The starting design is a nanobody that sits against a mostly helical patch of a response regulator transcription factor from Microbacteriaceae. The target sequence may represent just one domain of that protein.

Target: LIATAAPHLGGRQTDDAERALADLTAREREIFQLIGQGRTNGEIAAALHLSDSTVKAHVGRVLSKLELRNRVDAVIRAYELGVVGH

Starting nanobody: QVKLEESGGGLVQAGRSLRLSCAASEHAFSSPLLGWFRQAPGKERESVAVILPIAEFTSYADSVKGRFTISRDNAKKTLYLQMNSLKPEDTAVYYCAAFDSSKGRFASWGQGTQVTVSS

Modelled complex:
Amino acid sequence: LIATAAPHLGGRQTDDAERALADLTAREREIFQLIGQGRTNGEIAAALHLSDSTVKAHVGRVLSKLELRNRVDAVIRAYELGVVGH
Amino acid sequence: QVKLEESGGGLVQAGRSLRLSCAASEHAFSSPLLGWFRQAPGKERESVAVILPIAEFTSYADSVKGRFTISRDNAKKTLYLQMNSLKPEDTAVYYCAAFDSSKGRFASWGQGTQVTVSS
């Protein structure tokens, strides 16, 4: 474990987030974090240089993989996992 | 421990509107995430709507989208839920809640206000 990479991020949050997000691709993790920050699909599309339809598809996959019913629950989950910062 | 107090519930006919209010302490109101939840008889509590602290972003459960609006008044430290076009399926106890970052969950809850929608 590299101390400078995860020095004391509260082991529970870091370990829980890593296990919870294990099935997400890197792009899906980016989208999940942006959902938690309150970005709309249009804002996510602009930030990641994707079409709106591509973002919608990724959001659907994130919801499915995390077993979330809707976007509200995705926002809440992002806060619970501590991945909203930055 | 905190001070979230819902009001505005009651009995209302389907198709009508209600506005719920949630008076919050300054500490609870400054939470990074505020929301409304509901629990119908025999069901698990479910999220209804959330708002992020700058009031620039809101999100809604699919079942209420287009009918309900979450908002807040910073000066009054009050969270609102405007509920239009009510359906019997909206019958539930409604709770406002504030997220606690140190606990990683919604940890401050009101006592709830009953909304009953008759057909």
């Amino acid at each position: 474990l590299i101390a400078t990479a995860a020095p004391h991020l509260g082991g529970r949050q870091t370990d829980d987030a890593e296990r919870a997000l294990a099935d997400l691709t890197a792009r899906e993790r980016e989208i999940f974090q942006l959902i938690g920050q309150g970005r709309t699909n249009g804002e996510i599309a602009a930030a990641l240089h994707l079409s709106d339809s591509t973002v919608k598809a990724h959001v659907g996959r994130v919801l499915s993989k995390l077993e979330l019913r809707n976007r509200v629950d995705a926002v809440i989950r992002a806060y619970e996992l501590g991945v909203v910062g930055h | 421990q905190v001070k979230l107090e819902e009001s505005g519930g009651g009995l209302v006919q389907a198709g009508r509107s209600l506005r719920l209010s949630c008076a919050a302490s300054e500490h609870a109101f400054s939470s990074p995430l505020l929301g409304w939840f509901r629990q119908a008889p025999g069901k698990e509590r479910e999220s209804v709507a959330v708002i992020l602290p700058i009031a620039e972003f809101t999100s809604y459960a699919d079942s209420v989208k287009g009918r309900f609006t979450i908002s807040r008044d910073n000066a009054k430290k009050t969270l609102y839920l405007q509920m239009n076009s009510l359906k019997p399926e909206d019958t539930a106890v409604y709770y406002c809640a504030a997220f606690d970052s140190s606990k990683g969950r919604f940890a401050s809850w009101g006592q709830g206000t009953q909304v009953t929608v008759s057909s």

Residues are numbered sequentially along each chain, with no antibody numbering scheme. All structures and outcomes here come from computation, and no affinity has been measured.

The nanobody's Pro32 and Leu33 in CDR1, Leu52 in CDR2 and Phe99 in CDR3 gather around the target's Tyr79. Its Leu33, Phe37, Val50 and Phe106 meet the target's Ile76. Its Phe57 rests on the target's Gly38, and its framework Ser47 hydrogen-bonds to the target's Asp73. Each round changes the parent sequence, meaning the best nanobody so far, and is judged against it.

## Round 1: Val50Arg

Val50, in CDR2, lies against the target's Val72 and Ile76. With arginine here, the design scores far below the parent sequence and has no reliable pose. A long, charged side chain probably cannot settle between these hydrophobic neighbours.

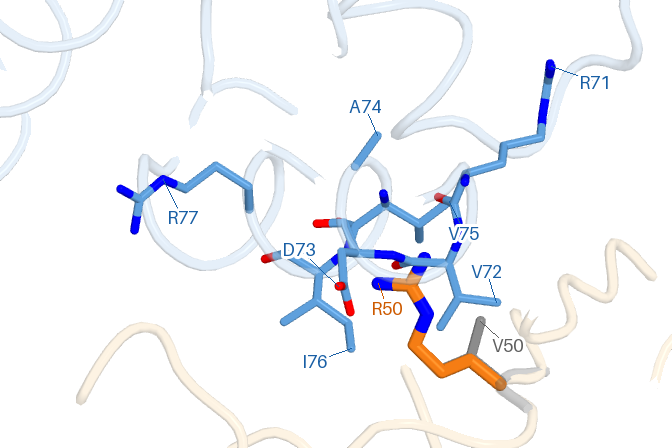
Val50Arg is overlaid on the earlier pose near the target's Val72 and Ile76, with the old side chain gray, the new one orange and target residues blue. Only one of the repeated predictions is pictured each time, with dashes for its possible hydrogen bonds; the text follows the consensus of the predictions, so the two can differ.

## Round 2: Ser59Lys

Ser59, also in CDR2, only grazes the target's Arg71 and Val72. Lysine brings a large predicted loss, and the complex cannot be placed with confidence. Repulsion between the new positive charge and the target's Arg71 is a plausible cause.

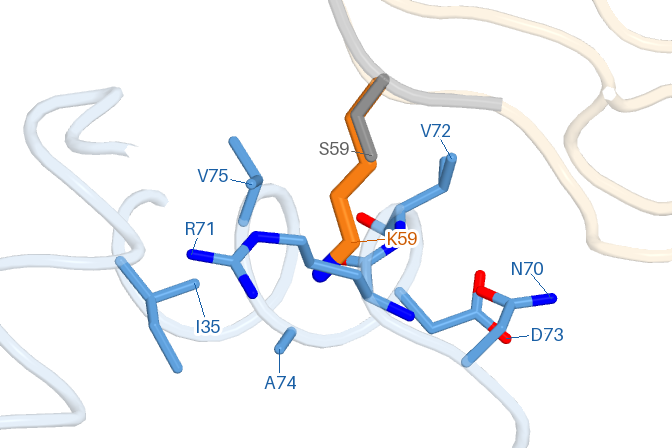
Ser59Lys is overlaid on the earlier pose beside the target's Arg71 and Val72.

## Round 3: Leu33Ile

Leu33 touches the target's Ile76 and Tyr79. Swapping it for its isomer is expected to hurt. Ile33 keeps Tyr79 but loses Ile76, although the binder's Leu52 picks up the target's Val75. Isoleucine branches closer to the backbone, so shape seems to matter here as well as hydrophobicity.

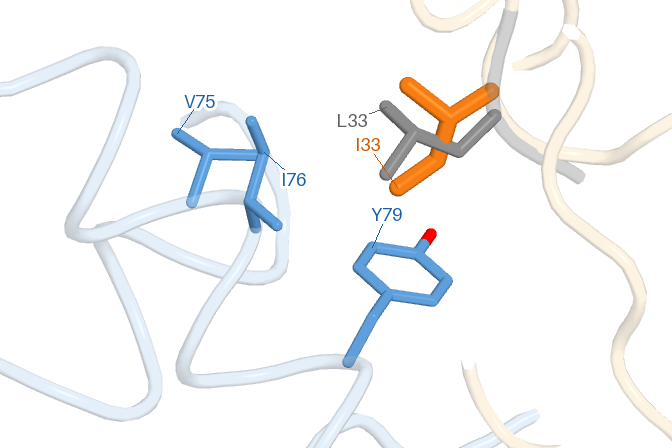
Leu33Ile is shown with the target's Val75, Ile76 and Tyr79.

## Round 4: Phe99Arg

Phe99 packs against the target's Tyr79 and Glu80. The arginine variant scores far below the parent sequence, with no dependable pose. Arginine could in principle pair with glutamate, but that possibility apparently does not make up for losing a flat, nonpolar ring.

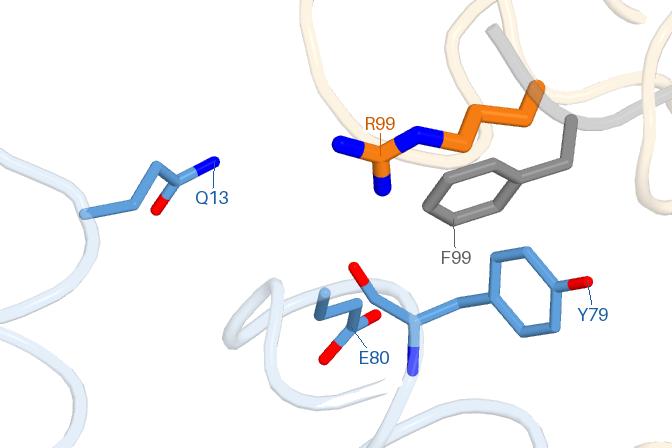
Phe99Arg is shown near the target's Tyr79 and Glu80.

## Round 5: Leu52Tyr

Leu52 leans on the target's Tyr79. Tyrosine is expected to hurt badly, and no convincing pose emerges. The larger, rigid side chain may simply lack room.

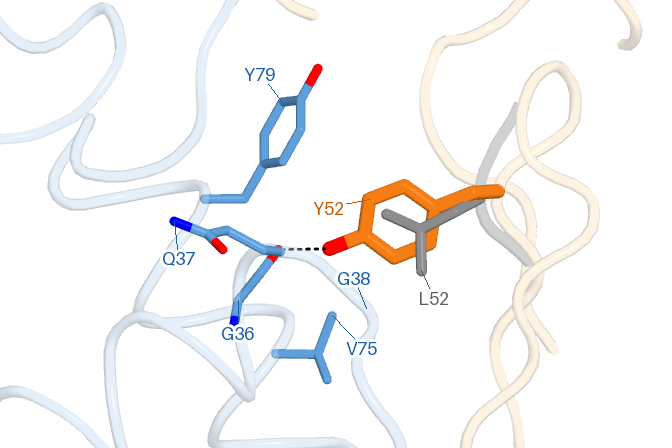
Leu52Tyr is shown with the target's Gly38, Val75 and Tyr79.

## Round 6: Leu52Asn

The same leucine, resting on the target's Tyr79, now becomes asparagine. This design scores above the parent sequence and replaces it. Asn52 hydrogen-bonds to Tyr79, while the binder's Leu33 gains the target's Val75 and its Phe57 gains Gln37 and Val75. A compact amide probably suits the polar side of the tyrosine and lets neighbouring side chains settle closer.

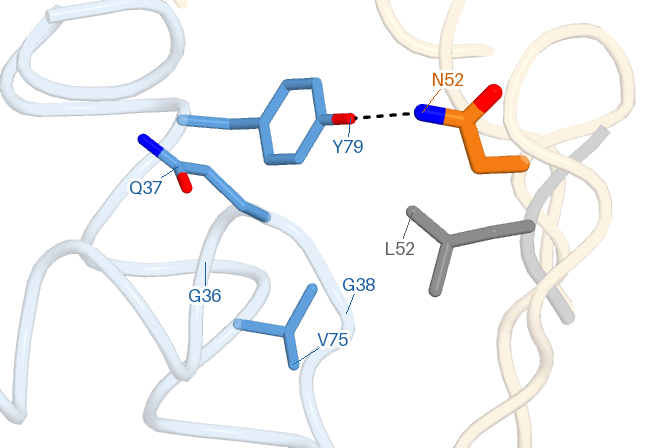
Leu52Asn is shown with the target's Gln37, Val75 and Tyr79.

## Round 7: Phe57Leu and Phe99Trp

Phe57 now covers the target's Gln37, Gly38 and Val75, and Phe99 still meets Tyr79 and Glu80. Changing both gives a large predicted loss. Leu57 retains only Gly38, whereas Trp99 keeps both partners. The pose shifts, with the binder's Val50 leaving the target's Ile76 and its Pro32 gaining a backbone hydrogen bond to Tyr79. Reduced coverage at 57 or extra bulk at 99 could be responsible.

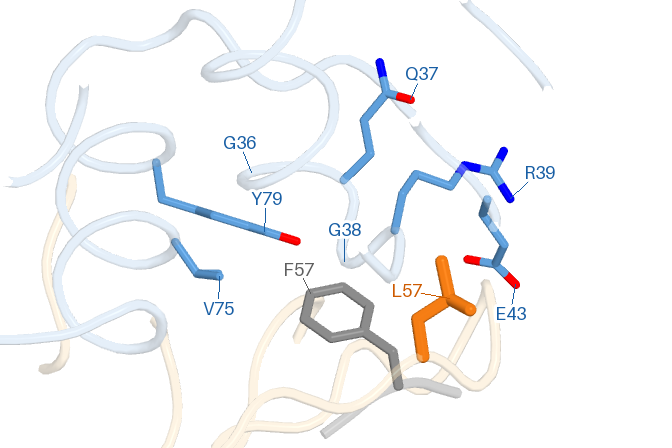
Phe57Leu is shown with the target's Gln37, Gly38 and Val75.

## Round 8: Gly104Arg

Gly104, in CDR3, just brushes the target's Glu80. Arginine is expected to help, and it joins Asn52 in the parent sequence. Arg104 lies along the target's Glu80 and Gly82 and hydrogen-bonds to the backbone of Leu81. Its reach likely extends the interface to the end of the helix, where exposed carbonyls generally welcome a positively charged donor.

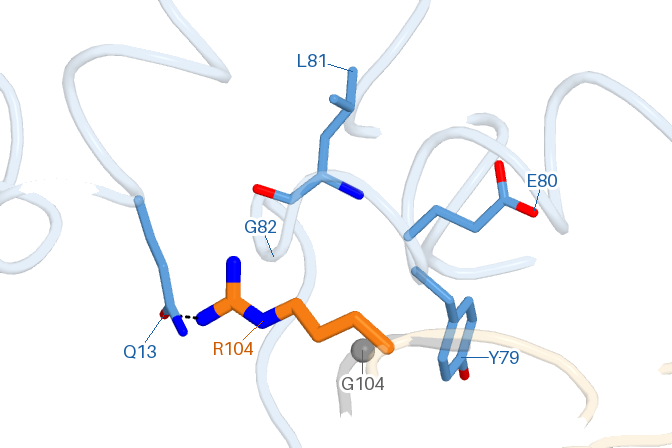
Gly104Arg is shown with the target's Glu80, Leu81 and Gly82.

## Round 9: Leu33Asn and Arg104Gly

Leu33 contacts the target's Val75, Ile76 and Tyr79, and Arg104 spans Glu80 to Gly82. The double change scores far below the parent sequence and leaves the pose uncertain. The round 6 design held a pose with Gly104 and differs from this one only at position 33. That implicates Asn33, probably because it puts a polar group into a hydrophobic cluster.

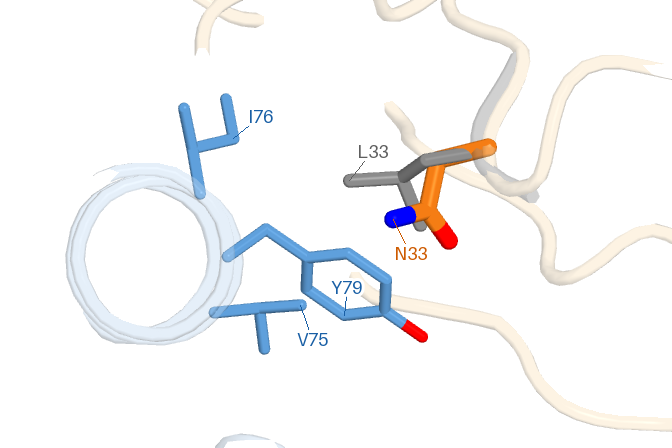
Leu33Asn is overlaid on the earlier pose by the target's Val75, Ile76 and Tyr79.

## Round 10: Leu33Trp

Leu33, nestled among the target's Val75, Ile76 and Tyr79, becomes tryptophan. The predicted loss is large, and no trustworthy pose is found. Tryptophan is hydrophobic but likely too big for this space.

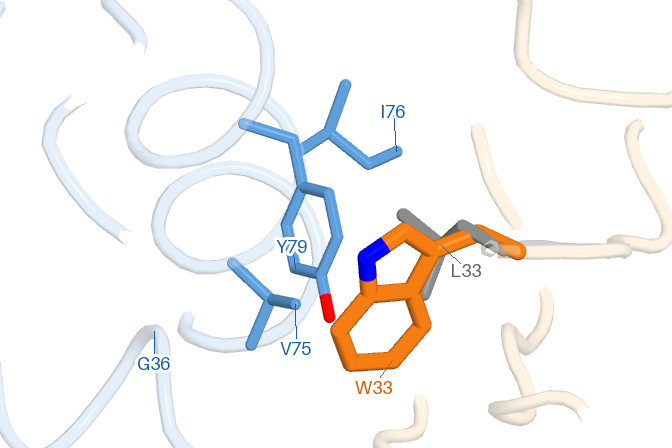
Leu33Trp is overlaid on the earlier pose by the target's Val75, Ile76 and Tyr79.

## Round 11: Ala55Ser and Ser59Glu

In CDR2, Ala55 has no lasting contact with the target, while Ser59 touches its Val72. Together the changes give a predicted gain, and both are carried forward. Ser55 stays out of contact. Glu59 forms a salt bridge with the target's Arg71 and packs against Arg71, Val72 and Val75, and the binder's Pro32 gains packing and a backbone hydrogen bond with Tyr79. Charge pairing is an attractive explanation, consistent with lysine's showing in round 2, but neither change is tested alone.

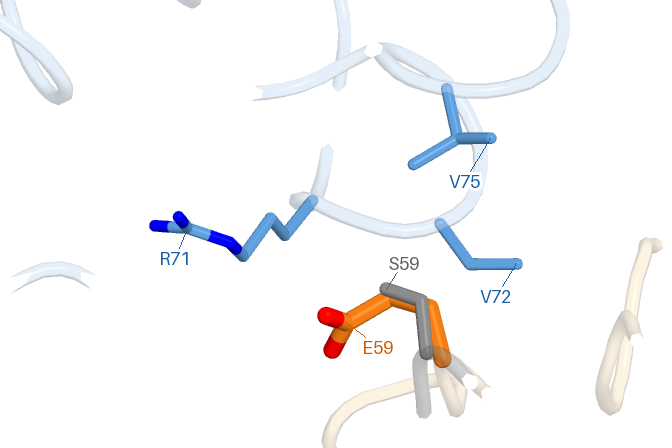
Ser59Glu is shown with the target's Arg71, Val72 and Val75.

## Round 12: Glu56Gly

Glu56, in CDR2, makes no consistent contact with the target. Glycine scores about level with the parent sequence and is not adopted. It makes no contact either, suggesting that this side chain contributes little to the interface.

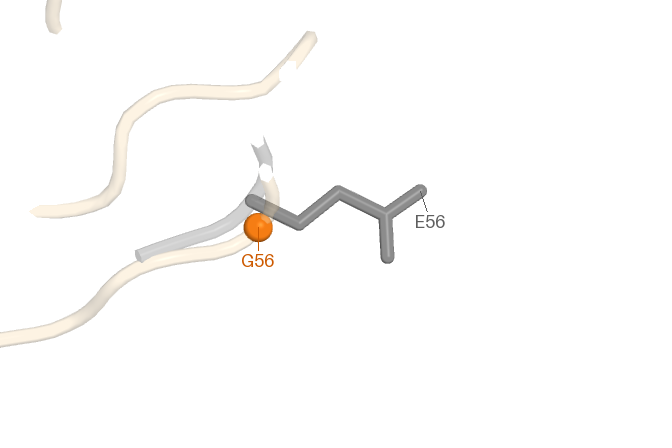
Glu56Gly is shown with no target residue near enough to draw.

## Round 13: Arg104Val

In the current parent sequence, Arg104 rests on the target's Glu80 and Gly82. Valine is expected to hurt substantially. It reaches only Glu80, and the binder's Pro32 loses its hydrogen bond to the target's Tyr79, though its Leu33 regains Ile76. A short, branched side chain apparently cannot replace arginine's length and polar tip.

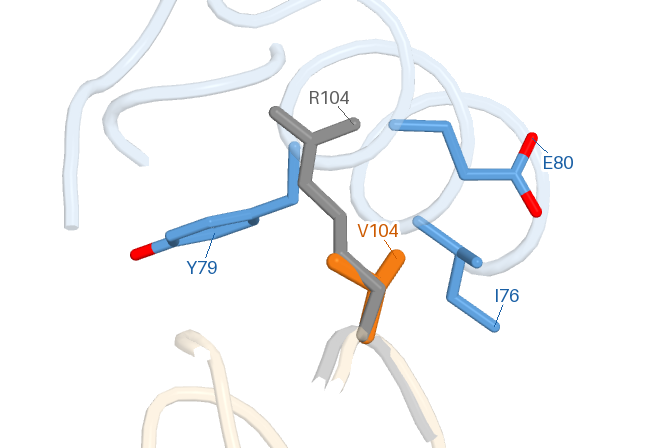
Arg104Val is shown near the target's Tyr79 and Glu80, with the old binder overlaid on the new pose.

## Round 14: Phe99Ala and Phe106Glu

These two CDR3 rings cover the target's helix, Phe99 at Tyr79 and Glu80, and Phe106 at Ile76. The variant scores far below the parent sequence. Ala99 scarcely reaches Tyr79, Glu106 has no stable partner, and the pose moves, bringing the binder's Leu33 onto Ile76. Lost nonpolar packing is the likely cause, though each change's share is unknown.

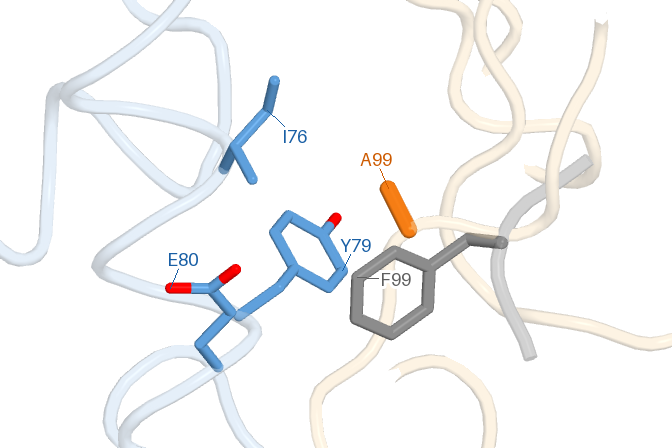
Phe99Ala is shown with the target's Ile76, Tyr79 and Glu80.

## Round 15: Asn52Ser and Arg105Trp

Asn52 hydrogen-bonds to the target's Tyr79, while Arg105 in CDR3 has no steady partner. The pair of changes brings a predicted loss. Ser52 preserves the hydrogen bond and Trp105 remains out of contact. The binder's Pro32 loses its bond to Tyr79, but its Glu46 gains a salt bridge with the target's Arg69. These mixed contacts do not clearly explain the result.

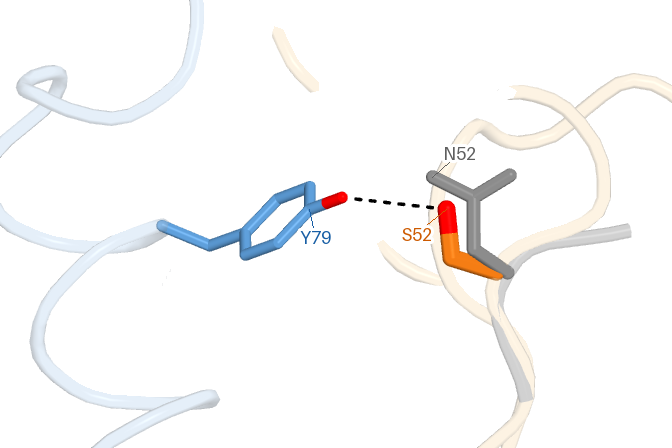
Asn52Ser is shown beside the target's Tyr79.

## Round 16: Phe57Asp

Phe57 spreads across the target's Gln37, Gly38 and Val75. Aspartate scores below the parent sequence. Like leucine in round 7, it keeps only Gly38, which suggests that a broad ring is useful for bridging the target's loop and the neighbouring helix.

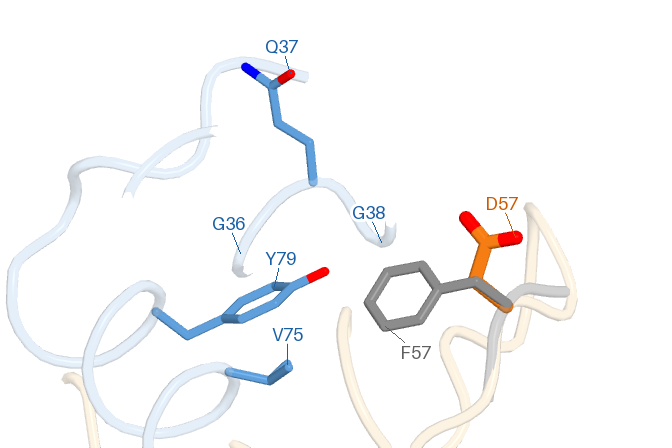
Phe57Asp is shown with the target's Gln37, Gly38 and Val75.

## Round 17: Leu33Gly and Glu59Lys

Leu33 packs against the target's Val75 and Tyr79, and Glu59 pairs with Arg71 while touching Val72 and Val75. Replacing both is expected to hurt severely. Gly33 hardly meets Tyr79, and the binder's Pro32 stops packing there. Lys59 touches the target's Gly38 and hydrogen-bonds to its backbone, but sits close to the like-charged Arg71. Both the emptied hydrophobic site and the charge reversal may contribute.

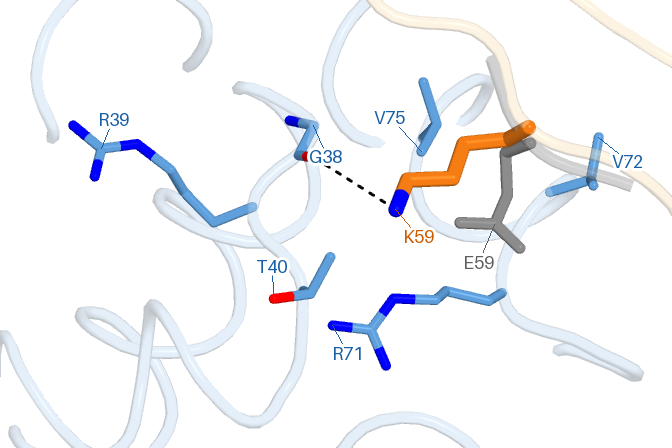
Glu59Lys is shown with the target's Gly38, Arg71 and Val72.

## Round 18: Phe99Leu

Phe99, against the target's Tyr79 and Glu80, becomes leucine. The result is a predicted loss. Leu99 holds Tyr79 but loses Glu80, and the binder's Pro32 gives up its hydrogen bond to Tyr79 while its Leu33 regains Ile76. Leucine stays nonpolar but probably offers too little surface to stand in for the ring.

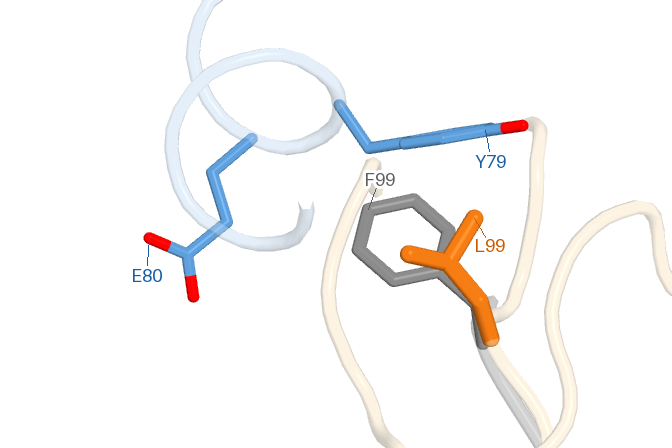
Phe99Leu is shown with the target's Tyr79 and Glu80.

## What the target wants from a binder

The best design is the parent sequence from round 11, carrying Leu52Asn, Ala55Ser, Ser59Glu and Gly104Arg. It scores far above the start, and its interface is predicted with confidence.

Final nanobody: QVKLEESGGGLVQAGRSLRLSCAASEHAFSSPLLGWFRQAPGKERESVAVINPISEFTEYADSVKGRFTISRDNAKKTLYLQMNSLKPEDTAVYYCAAFDSSKRRFASWGQGTQVTVSS

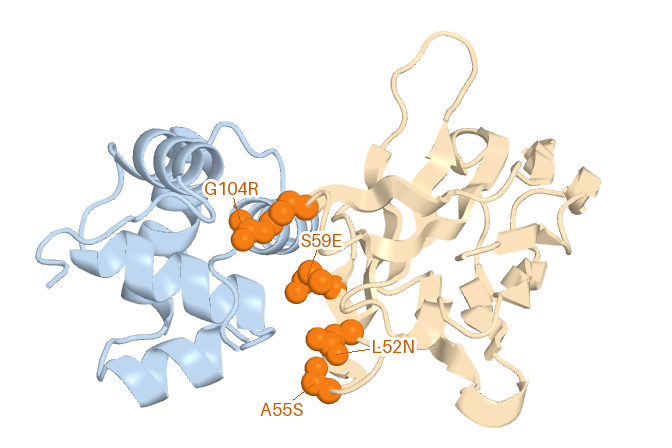
The final complex shows the target in pale blue and the binder in pale orange, with side chains that differ from the start as orange spheres.

The predictions favor closely fitted nonpolar side chains over the target's Val72, Val75, Ile76 and Tyr79. On the binder, that means leucine at 33, valine at 50 and phenylalanine at 57 and 99. The binder's Pro32, Phe37, Ser47 and Phe106 also contact the target, but are never changed individually.

Around that core, the predictions favor polar residues with specific partners: a compact asparagine at 52 for the target's Tyr79, a long arginine at 104 for its Glu80 to Gly82, and probably glutamate at 59 for its Arg71. Binder positions 55 and 56 stay out of contact.

The changes to avoid, by the same predictions, are positive charge at binder positions 50, 59 or 99, bulky rings at 33 or 52, polarity or different branching at 33, and smaller side chains at 57, 99 or 104.